Biochemist: What are the two sequences?

Structural biologist: The target, an exosome protein from Candidatus Woesearchaeota or one domain of it, is MRDVHSVTIRVFAKPEEDASKILEGLKALIPFDLEEEKVKIEVDRALGFNERVIQVFTVRLKKASHTNAFLKFLKEKLGRKQCELLYAQKESRFDEDEFAFFIRALKPAWIEKRNLVLTDSGNCYHIRLQLAAYPRKKEVAMERVKKLFKFDNSRS

The starting 88-residue minibinder is MKKKKFKLPPDVFLLYVESDPDGETRIEFISLSKKEKRLNKIEKKLIIEALELAGIPEDEDVTITVERVKSKQVTVFNVTITADDDEE

In silico complex, binder last:
Amino acid sequence: MRDVHSVTIRVFAKPEEDASKILEGLKALIPFDLEEEKVKIEVDRALGFNERVIQVFTVRLKKASHTNAFLKFLKEKLGRKQCELLYAQKESRFDEDEFAFFIRALKPAWIEKRNLVLTDSGNCYHIRLQLAAYPRKKEVAMERVKKLFKFDNSRS
Amino acid sequence: MKKKKFKLPPDVFLLYVESDPDGETRIEFISLSKKEKRLNKIEKKLIIEALELAGIPEDEDVTITVERVKSKQVTVFNVTITADDDEE
């Protein structure tokens, strides 16, 4: 039984940023070789004011082996305190329309030190978890979030 | 226990703010959604947030223009707030 159907990780590179370092950080968030597993990095270009070109990098994980590996890696990098924070904030991170759970990881901390730090900032790697809730009810989705991020004593 | 609130929907990001002393403010948001119904809902919130970021009172005469620029995966909202007193 899966906790998530898919994971989408996205990040923006503004014109003034180092897109190569941002892209390497995206790859480093994935605990397996993307080329070997045939997972492509989608590249998009969006236009803003003043002819600013914003690059958008997207990785989509759909296979159970990929999502399980990513979630295990994510929890290890977050550590107990940050997983508990995600769980405490579960209502504000949950989108009822799409049954998705959103996480933002601070971009500079990850790029420079491989330190995975939760943030509210748009300067982030955006992680979207499509929750596997059957039946499709909020209470079931919240049980998935509990399984994912409620650290500790559930093992009594 | 730290509780974090997002002023914007979790799939919407503030990217750029530019204020011209002569009364034009440009605010750039980006949304990961492409669904028209959700984009309409987002736009309404962005107008309110943009006025707050620009520090403009509700009763001030301004023109607000919102342009959506869609790419393959995202939608950019270019919000321009202009004072109505001058033109040409």
């Amino acid at each position: 039984m899966r906790d998530v159907h898919s994971v989408t990780i996205r990040v923006f590179a503004k014109p003034e940023e180092d897109a190569s370092k941002i892209l390497e950080g995206l790859k480093a968030l994935i605990p397996f070789d993307l080329e070997e597993e045939k997972v492509k990095i989608e590249v998009d270009r969006a236009l803003g004011f003043n002819e600013r070109v914003i690059q958008v990098f997207t990785v989509r994980l759909k296979k159970a082996s990929h999502t399980n590996a990513f979630l295990k890696f994510l929890k290890e990098k977050l550590g107990r305190k940050q997983c508990e924070l995600l769980y405490a904030q579960k209502e504000s991170r949950f989108d009822e329309d799409e049954f998705a759970f959103f996480i933002r990881a601070l971009k500079p901390a990850w790029i420079e030190k491989r330190n995975l730090v939760l943030t509210d900032s748009g300067n982030c790697y955006h992680i979207r978890l499509q929750l596997a809730a059957y039946p499709r009810k909020k209470e079931v989705a919240m049980e998935r979030v509990k399984k994912l991020f409620k650290f500790d004593n559930s093992r009594s | 226990m730290k509780k974090k609130k997002f002023k914007l929907p979790p799939d919407v990001f503030l990217l750029y703010v530019e204020s011209d002393p002569d009364g034009e403010t440009r605010i750039e948001f980006i949304s990961l959604s492409k669904k028209e119904k959700r984009l309409n809902k987002i736009e309404k919130k962005l107008i309110i947030e943009a006025l707050e970021l620009a520090g403009i009172p509700e009763d001030e005469d301004v023109t607000i223009t919102v342009e959506r620029v869609k790419s393959k995966q995202v939608t950019v909202f270019n919000v321009t707030i202009t004072a109505d007193d001058d033109e040409e």

Biochemist: Where does it sit?

Structural biologist: Mostly on the target's strands, which present Phe12, Phe49, Ile54 and Phe102 among charged residues such as Asp44, Arg52 and Arg104. All structures and binding effects here are predicted, not measured.

Biochemist: What does K5D+I27V do?

Structural biologist: Binder loop residue Lys5 has no lasting contact, and Ile27, on strand 2, grazes target Phe49. The design ranks level with the start, which remains the parent sequence. Asp5 and Val27 are just as peripheral.

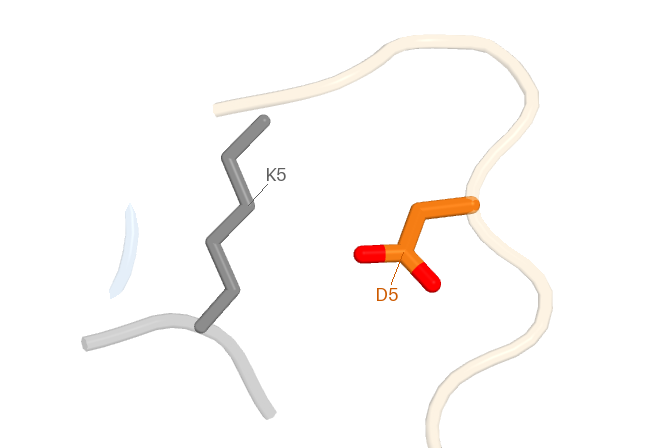
K5D, with no target residue nearby; close-ups show old side chains gray, new ones orange and target residues blue. Only one of the repeated predictions is pictured each time, with dashes for its possible hydrogen bonds; some don't hold up in repeat predictions, and the text doesn't count them.

Biochemist: And R26K+V74A?

Structural biologist: Binder Arg26, on strand 2, rests against target Phe49 and hydrogen-bonds to Asn50; loop residue Val74 meets target Val56. Predicted binding is essentially unchanged. Lys26 still lies against Phe49 and Ala74 only brushes Val56, so the lost hydrogen bond and bulk seem dispensable.

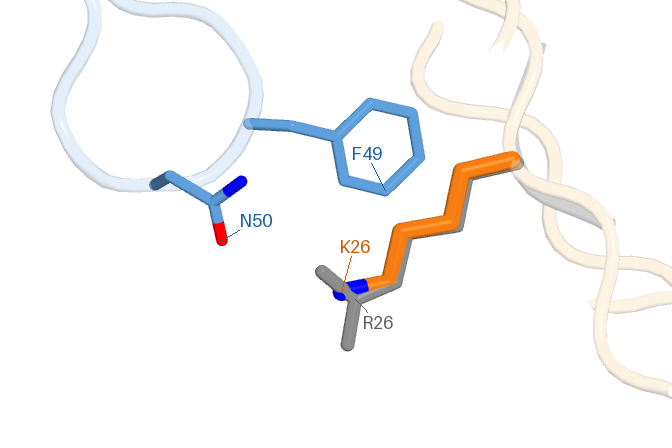
R26K beside target Phe49 and Asn50.

Biochemist: What about I27V alone, at that glancing contact with target Phe49?

Structural biologist: The rank holds steady. Valine, one carbon smaller, skims the ring much as isoleucine does.

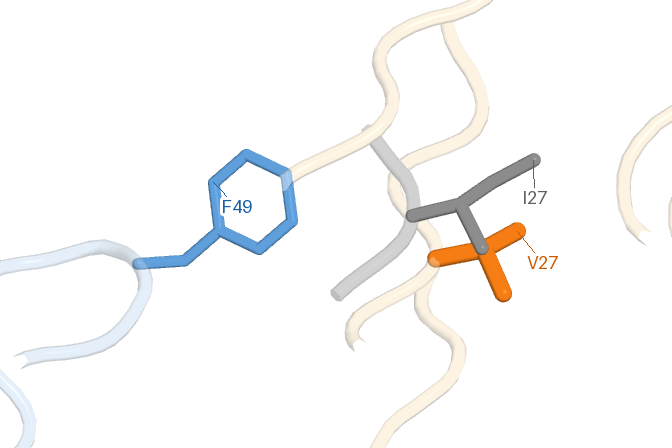
I27V beside target Phe49.

Biochemist: What happens with F6V?

Structural biologist: Binder Phe6, in a loop, leans on target Arg93 and Asp120. The design is about as likely to bind, by the model. Val6 makes no persistent contact, suggesting the ring contributes little.

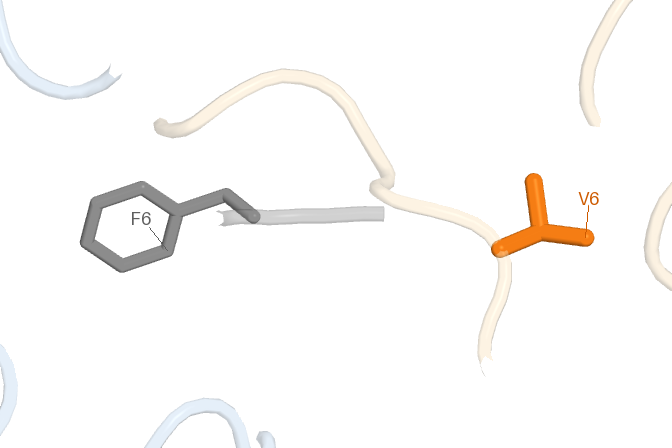
F6V, with no target residue close enough to draw.

Biochemist: And the charge reversal E28R?

Structural biologist: Binder Glu28, on strand 2, lies over target Gly48 and Phe49, hydrogen-bonding to the latter's backbone. The predicted loss is large. No reliable pose emerges, so I can only guess that a long cation fits badly near target Arg52.

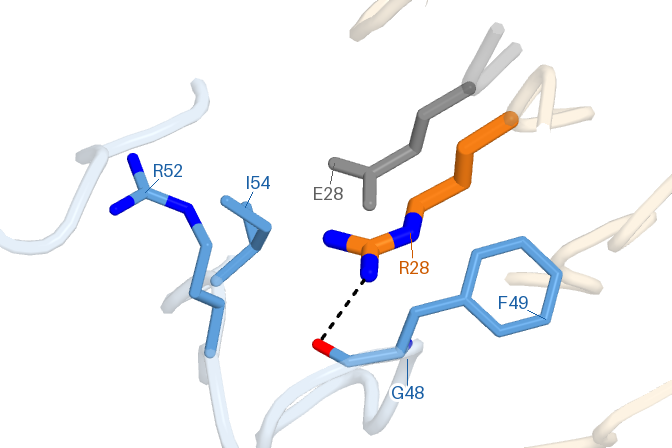
E28R with target Gly48, Phe49, Arg52 and Ile54.

Biochemist: How does L15T fare?

Structural biologist: Binder Leu15, on strand 1, touches target Phe12 and Ile54. The design ranks better and becomes the parent sequence. Thr15's backbone hydrogen-bonds to target Lys14, binder Ile30 reaches target Ile54, and binder Lys35 pairs with target Glu98. A smaller, strand-favoring residue may let the binder settle closer.

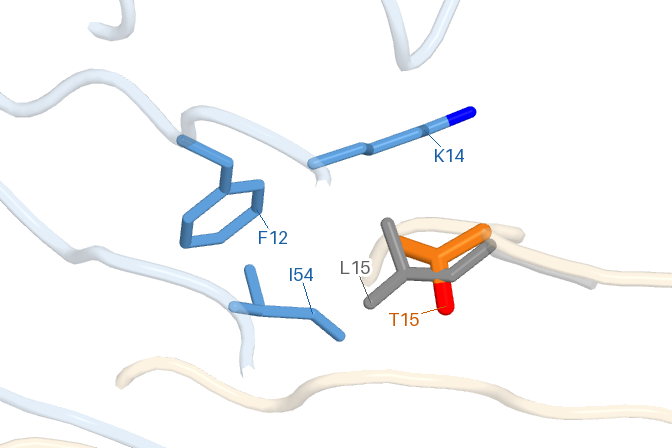
L15T with target Phe12, Lys14 and Ile54.

Biochemist: From there, T15R+I30M?

Structural biologist: Binder Thr15 has that backbone bond, and Ile30, on strand 2, covers target Phe12 and Ile54. Predicted binding is much weaker. Met30 keeps both partners, while Arg15 trades the bond for contact with Ile54, and binder Glu28 loses a salt bridge to target Arg52. Crowding is plausible, but either substitution could be responsible.

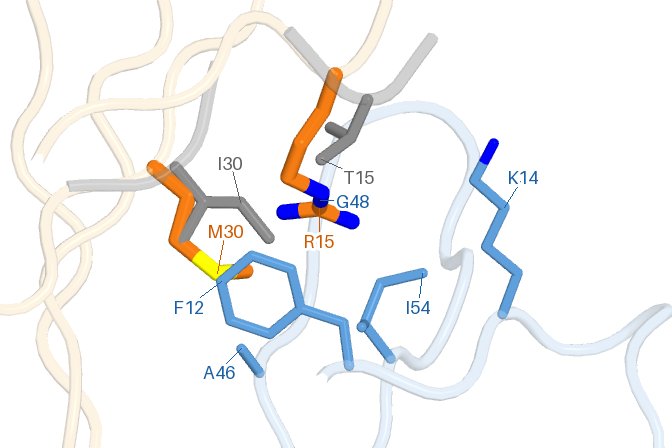
T15R+I30M with target Phe12, Lys14 and Ile54.

Biochemist: What about R26S+S71N?

Structural biologist: Binder Arg26 engages target Phe49 and Asn50; loop residue Ser71 hydrogen-bonds to target Asp44 and touches Ala46. This ranks far lower. Ser26 still meets Phe49, but Asn50 loses its bonds to binder positions 16, 18 and 26. Asn71 bonds to target Leu47's backbone instead of Asp44, which also releases binder Lys72. Either disruption might explain it.

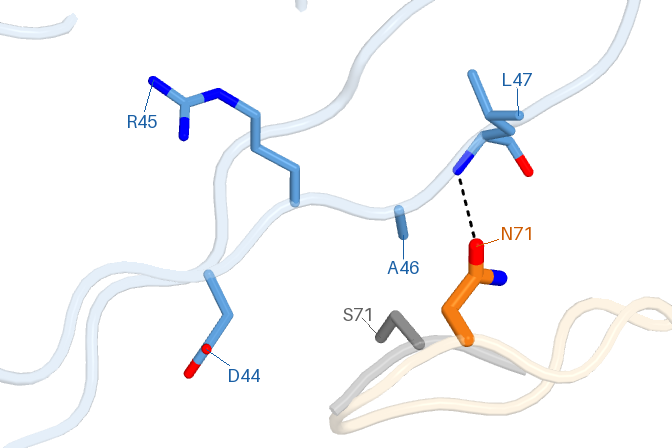
S71N with target Asp44, Ala46 and Leu47.

Biochemist: And Q73R?

Structural biologist: Binder Gln73, in the same loop, hydrogen-bonds to target Glu42 and Thr58, and through its backbone to Asp44. The design ranks worse. Arg73 forms a salt bridge with Glu42 but loses Thr58 and approaches target Arg60. Neutral glutamine probably suits these mixed charges better.

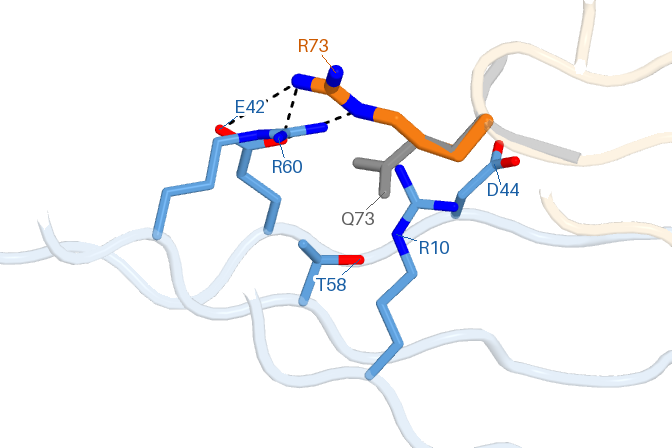
Q73R with target Glu42, Asp44, Thr58 and Arg60.

Biochemist: What comes of E28N+K41F?

Structural biologist: Binder Glu28 lies on target Gly48 and Phe49 and pairs with Arg52; Lys41, in the helix, pairs with target Asp97. There is no clear predicted gain or loss. Both salt bridges go and Phe41 finds no regular partner, but Asn28 stays seated, bonding to Phe49's backbone. A compact polar group apparently suffices there.

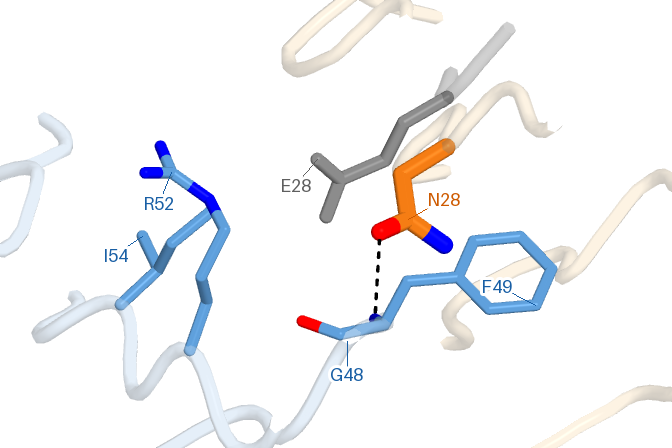
E28N with target Gly48, Phe49 and Arg52.

Biochemist: How about P10N+D11E?

Structural biologist: In the loop before strand 1, binder Pro10 touches target Phe102 and makes backbone bonds to Arg104 and His126; Asp11 hardly reaches Phe102 and His126. The result is a predicted gain, and the new parent sequence. Asn10 keeps proline's contacts and adds a bond to target Ser92's backbone. The longer Glu11 rests on Phe102, despite nearing target Asp95's like charge. Either could help.

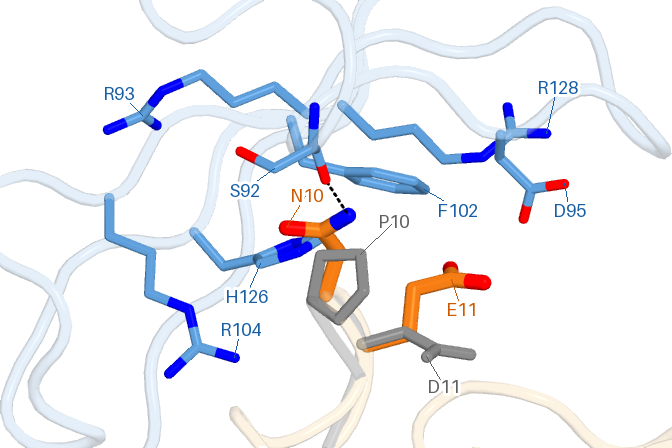
P10N+D11E with target Ser92, Asp95, Phe102, Arg104 and His126.

Biochemist: Then E11T+K35L?

Structural biologist: Binder Glu11 sits on target Phe102, and loop residue Lys35 pairs with target Glu98. The design is far less likely to bind, by the model. Without a trustworthy pose, contacts can't explain this, though removing two charges may spoil the electrostatic match.

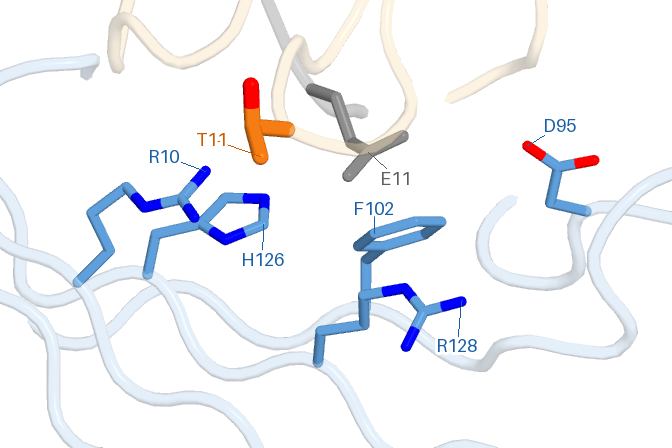
E11T with target Asp95, Phe102 and Arg128.

Biochemist: What does E28F do?

Structural biologist: Binder Glu28 here contacts target Phe49 and Arg52. The design ranks much worse. Phe28 meets only Gly48, and binder Phe13 slips off target Arg104, Gly122 and Cys124. A bulky ring seems to displace the binder well beyond its own position.

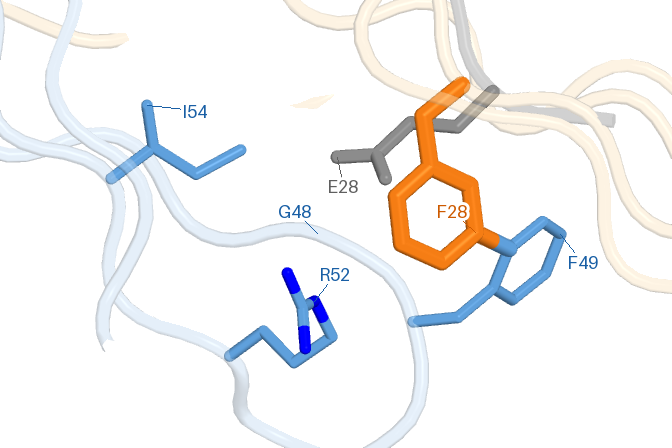
E28F with target Gly48, Phe49 and Arg52.

Biochemist: And I30F+K35R?

Structural biologist: Binder Ile30 covers target Phe12 and Ile54, while Lys35 pairs with target Glu98. Predicted binding is weaker. Phe30 additionally reaches target Ala46, but Arg35 only grazes Asp97 and Glu98, and binder Arg38 picks up the Glu98 salt bridge. These contacts give no clear cause.

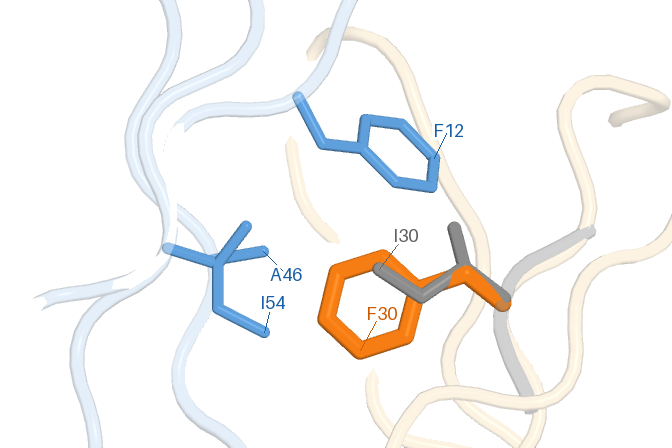
I30F with target Phe12, Ala46 and Ile54.

Biochemist: What about F13Y+R26S?

Structural biologist: Binder Phe13, on strand 1, nestles among target Phe12, Arg104, Gly122, Cys124 and His126; Arg26 engages target Phe49 and Asn50. The predicted loss is steep. Tyr13 keeps its neighbors and hydrogen-bonds to His126, but binder Asn10 loses its bond there. Asn50 again parts from binder positions 16 and 26, making Ser26 a suspect, though it is never tested alone.

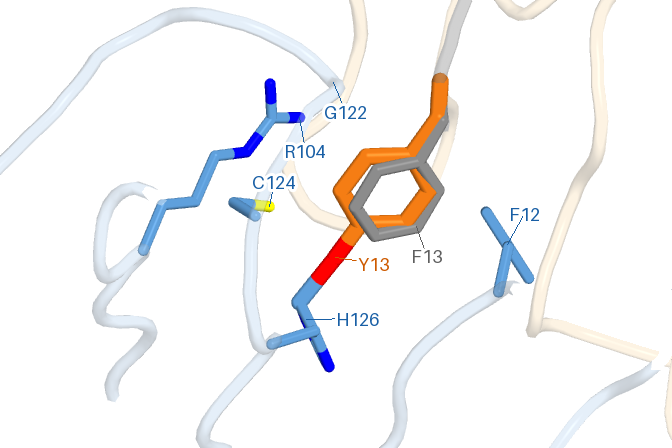
F13Y with target Phe12, Arg104, Gly122, Cys124 and His126.

Biochemist: How does F13M+Y16K compare?

Structural biologist: Binder Phe13 fills that pocket; Tyr16, on the same strand, lies against target Phe49 and Arg52 and bonds to Asn50. The ranking hardly moves. Met13 retains Phe12, Cys124 and His126, while Lys16 nears Arg52's like charge and bonds to Asn50 disappear. A new backbone bond from binder Leu14 to target Gly122 may compensate, so losing Asn50 is not always costly.

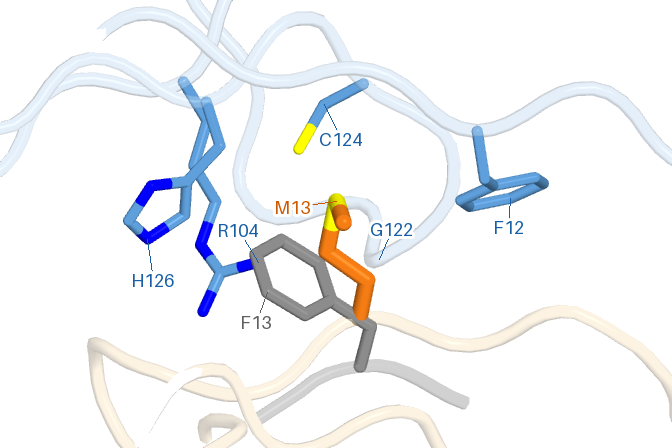
F13M with target Phe12, Cys124 and His126.

Biochemist: And I27V+N78L?

Structural biologist: Binder Ile27 skims target Phe49, and Asn78, on strand 4, rests against it. This design ranks higher and becomes the parent sequence. Leu78 covers both Gly48 and Phe49, and binder Glu28 regains Gly48 while releasing target Arg52. Since I27V alone is neutral on the starting sequence, leucine's nonpolar fit against the ring is the likelier cause.

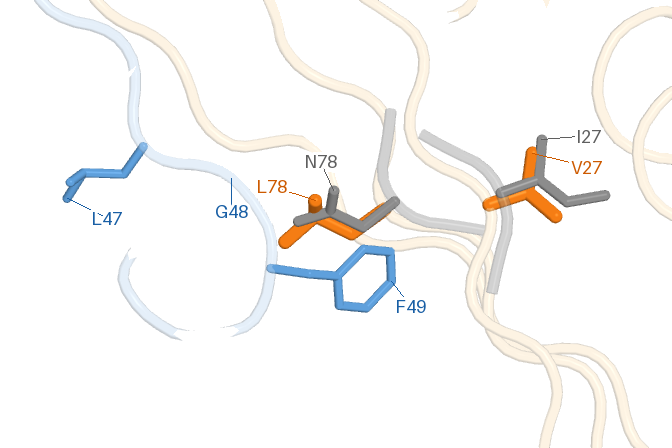
I27V+N78L with target Leu47, Gly48 and Phe49.

Biochemist: What about N10E+E11N?

Structural biologist: Binder Asn10 bonds to target Ser92, Arg104 and His126; Glu11 now pairs with target Arg128, and both touch Phe102. Predicted binding stays about the same. Glu10 forms a salt bridge with Arg104, perhaps offsetting the lost links to Ser92 and Arg128 and the backbone bonds from binder Pro9 and Val12 to Arg104.

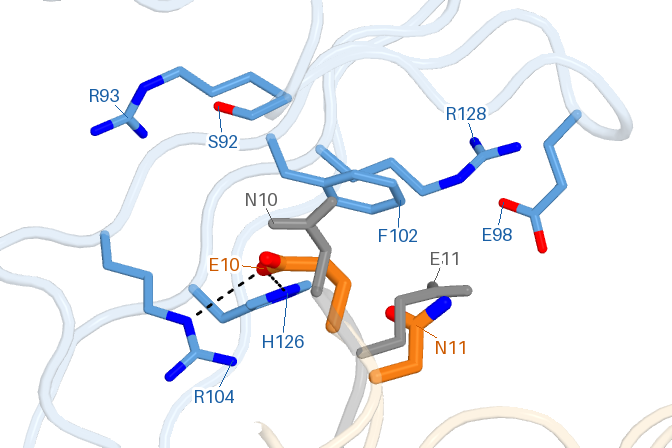
N10E+E11N with target Ser92, Phe102, Arg104, His126 and Arg128.

Biochemist: Which design is best overall?

Structural biologist: The one carrying P10N+D11E+L15T+I27V+N78L, which ranks far better than the start and has a confidently predicted interface: MKKKKFKLPNEVFLTYVESDPDGETRVEFISLSKKEKRLNKIEKKLIIEALELAGIPEDEDVTITVERVKSKQVTVFLVTITADDDEE

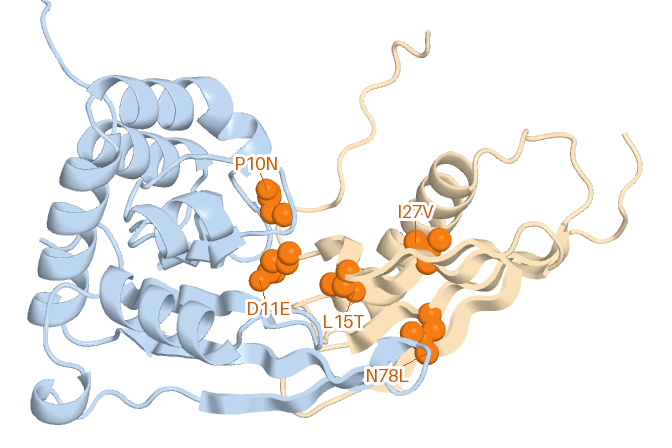
The final complex, target pale blue and binder pale orange, with side chains differing from the start as orange spheres.

Biochemist: So what does this target want?

Structural biologist: The predictions favor nonpolar cover for its exposed rings: binder Phe13, or perhaps methionine, in the pocket by target His126, Ile30 on target Phe12 and Ile54, and Leu78 on target Gly48 and Phe49. They favor a small threonine at binder position 15, glutamate or asparagine at 28, and a long basic residue at 26.

Around that core, they favor polar residues at binder positions 10 and 11, one of them acidic, near target Arg104 and Arg128. Binder Ser71 and Gln73 suit the strand bearing target Asp44, while binder Lys35 and Arg38 complement the target's acidic loop from Asp95 to Glu98.

They argue against arginine or phenylalanine at binder position 28 and arginine at 73. Less certainly, because these come only in pairs, avoid serine at 26, arginine at 15, and replacing Ile30 or Lys35.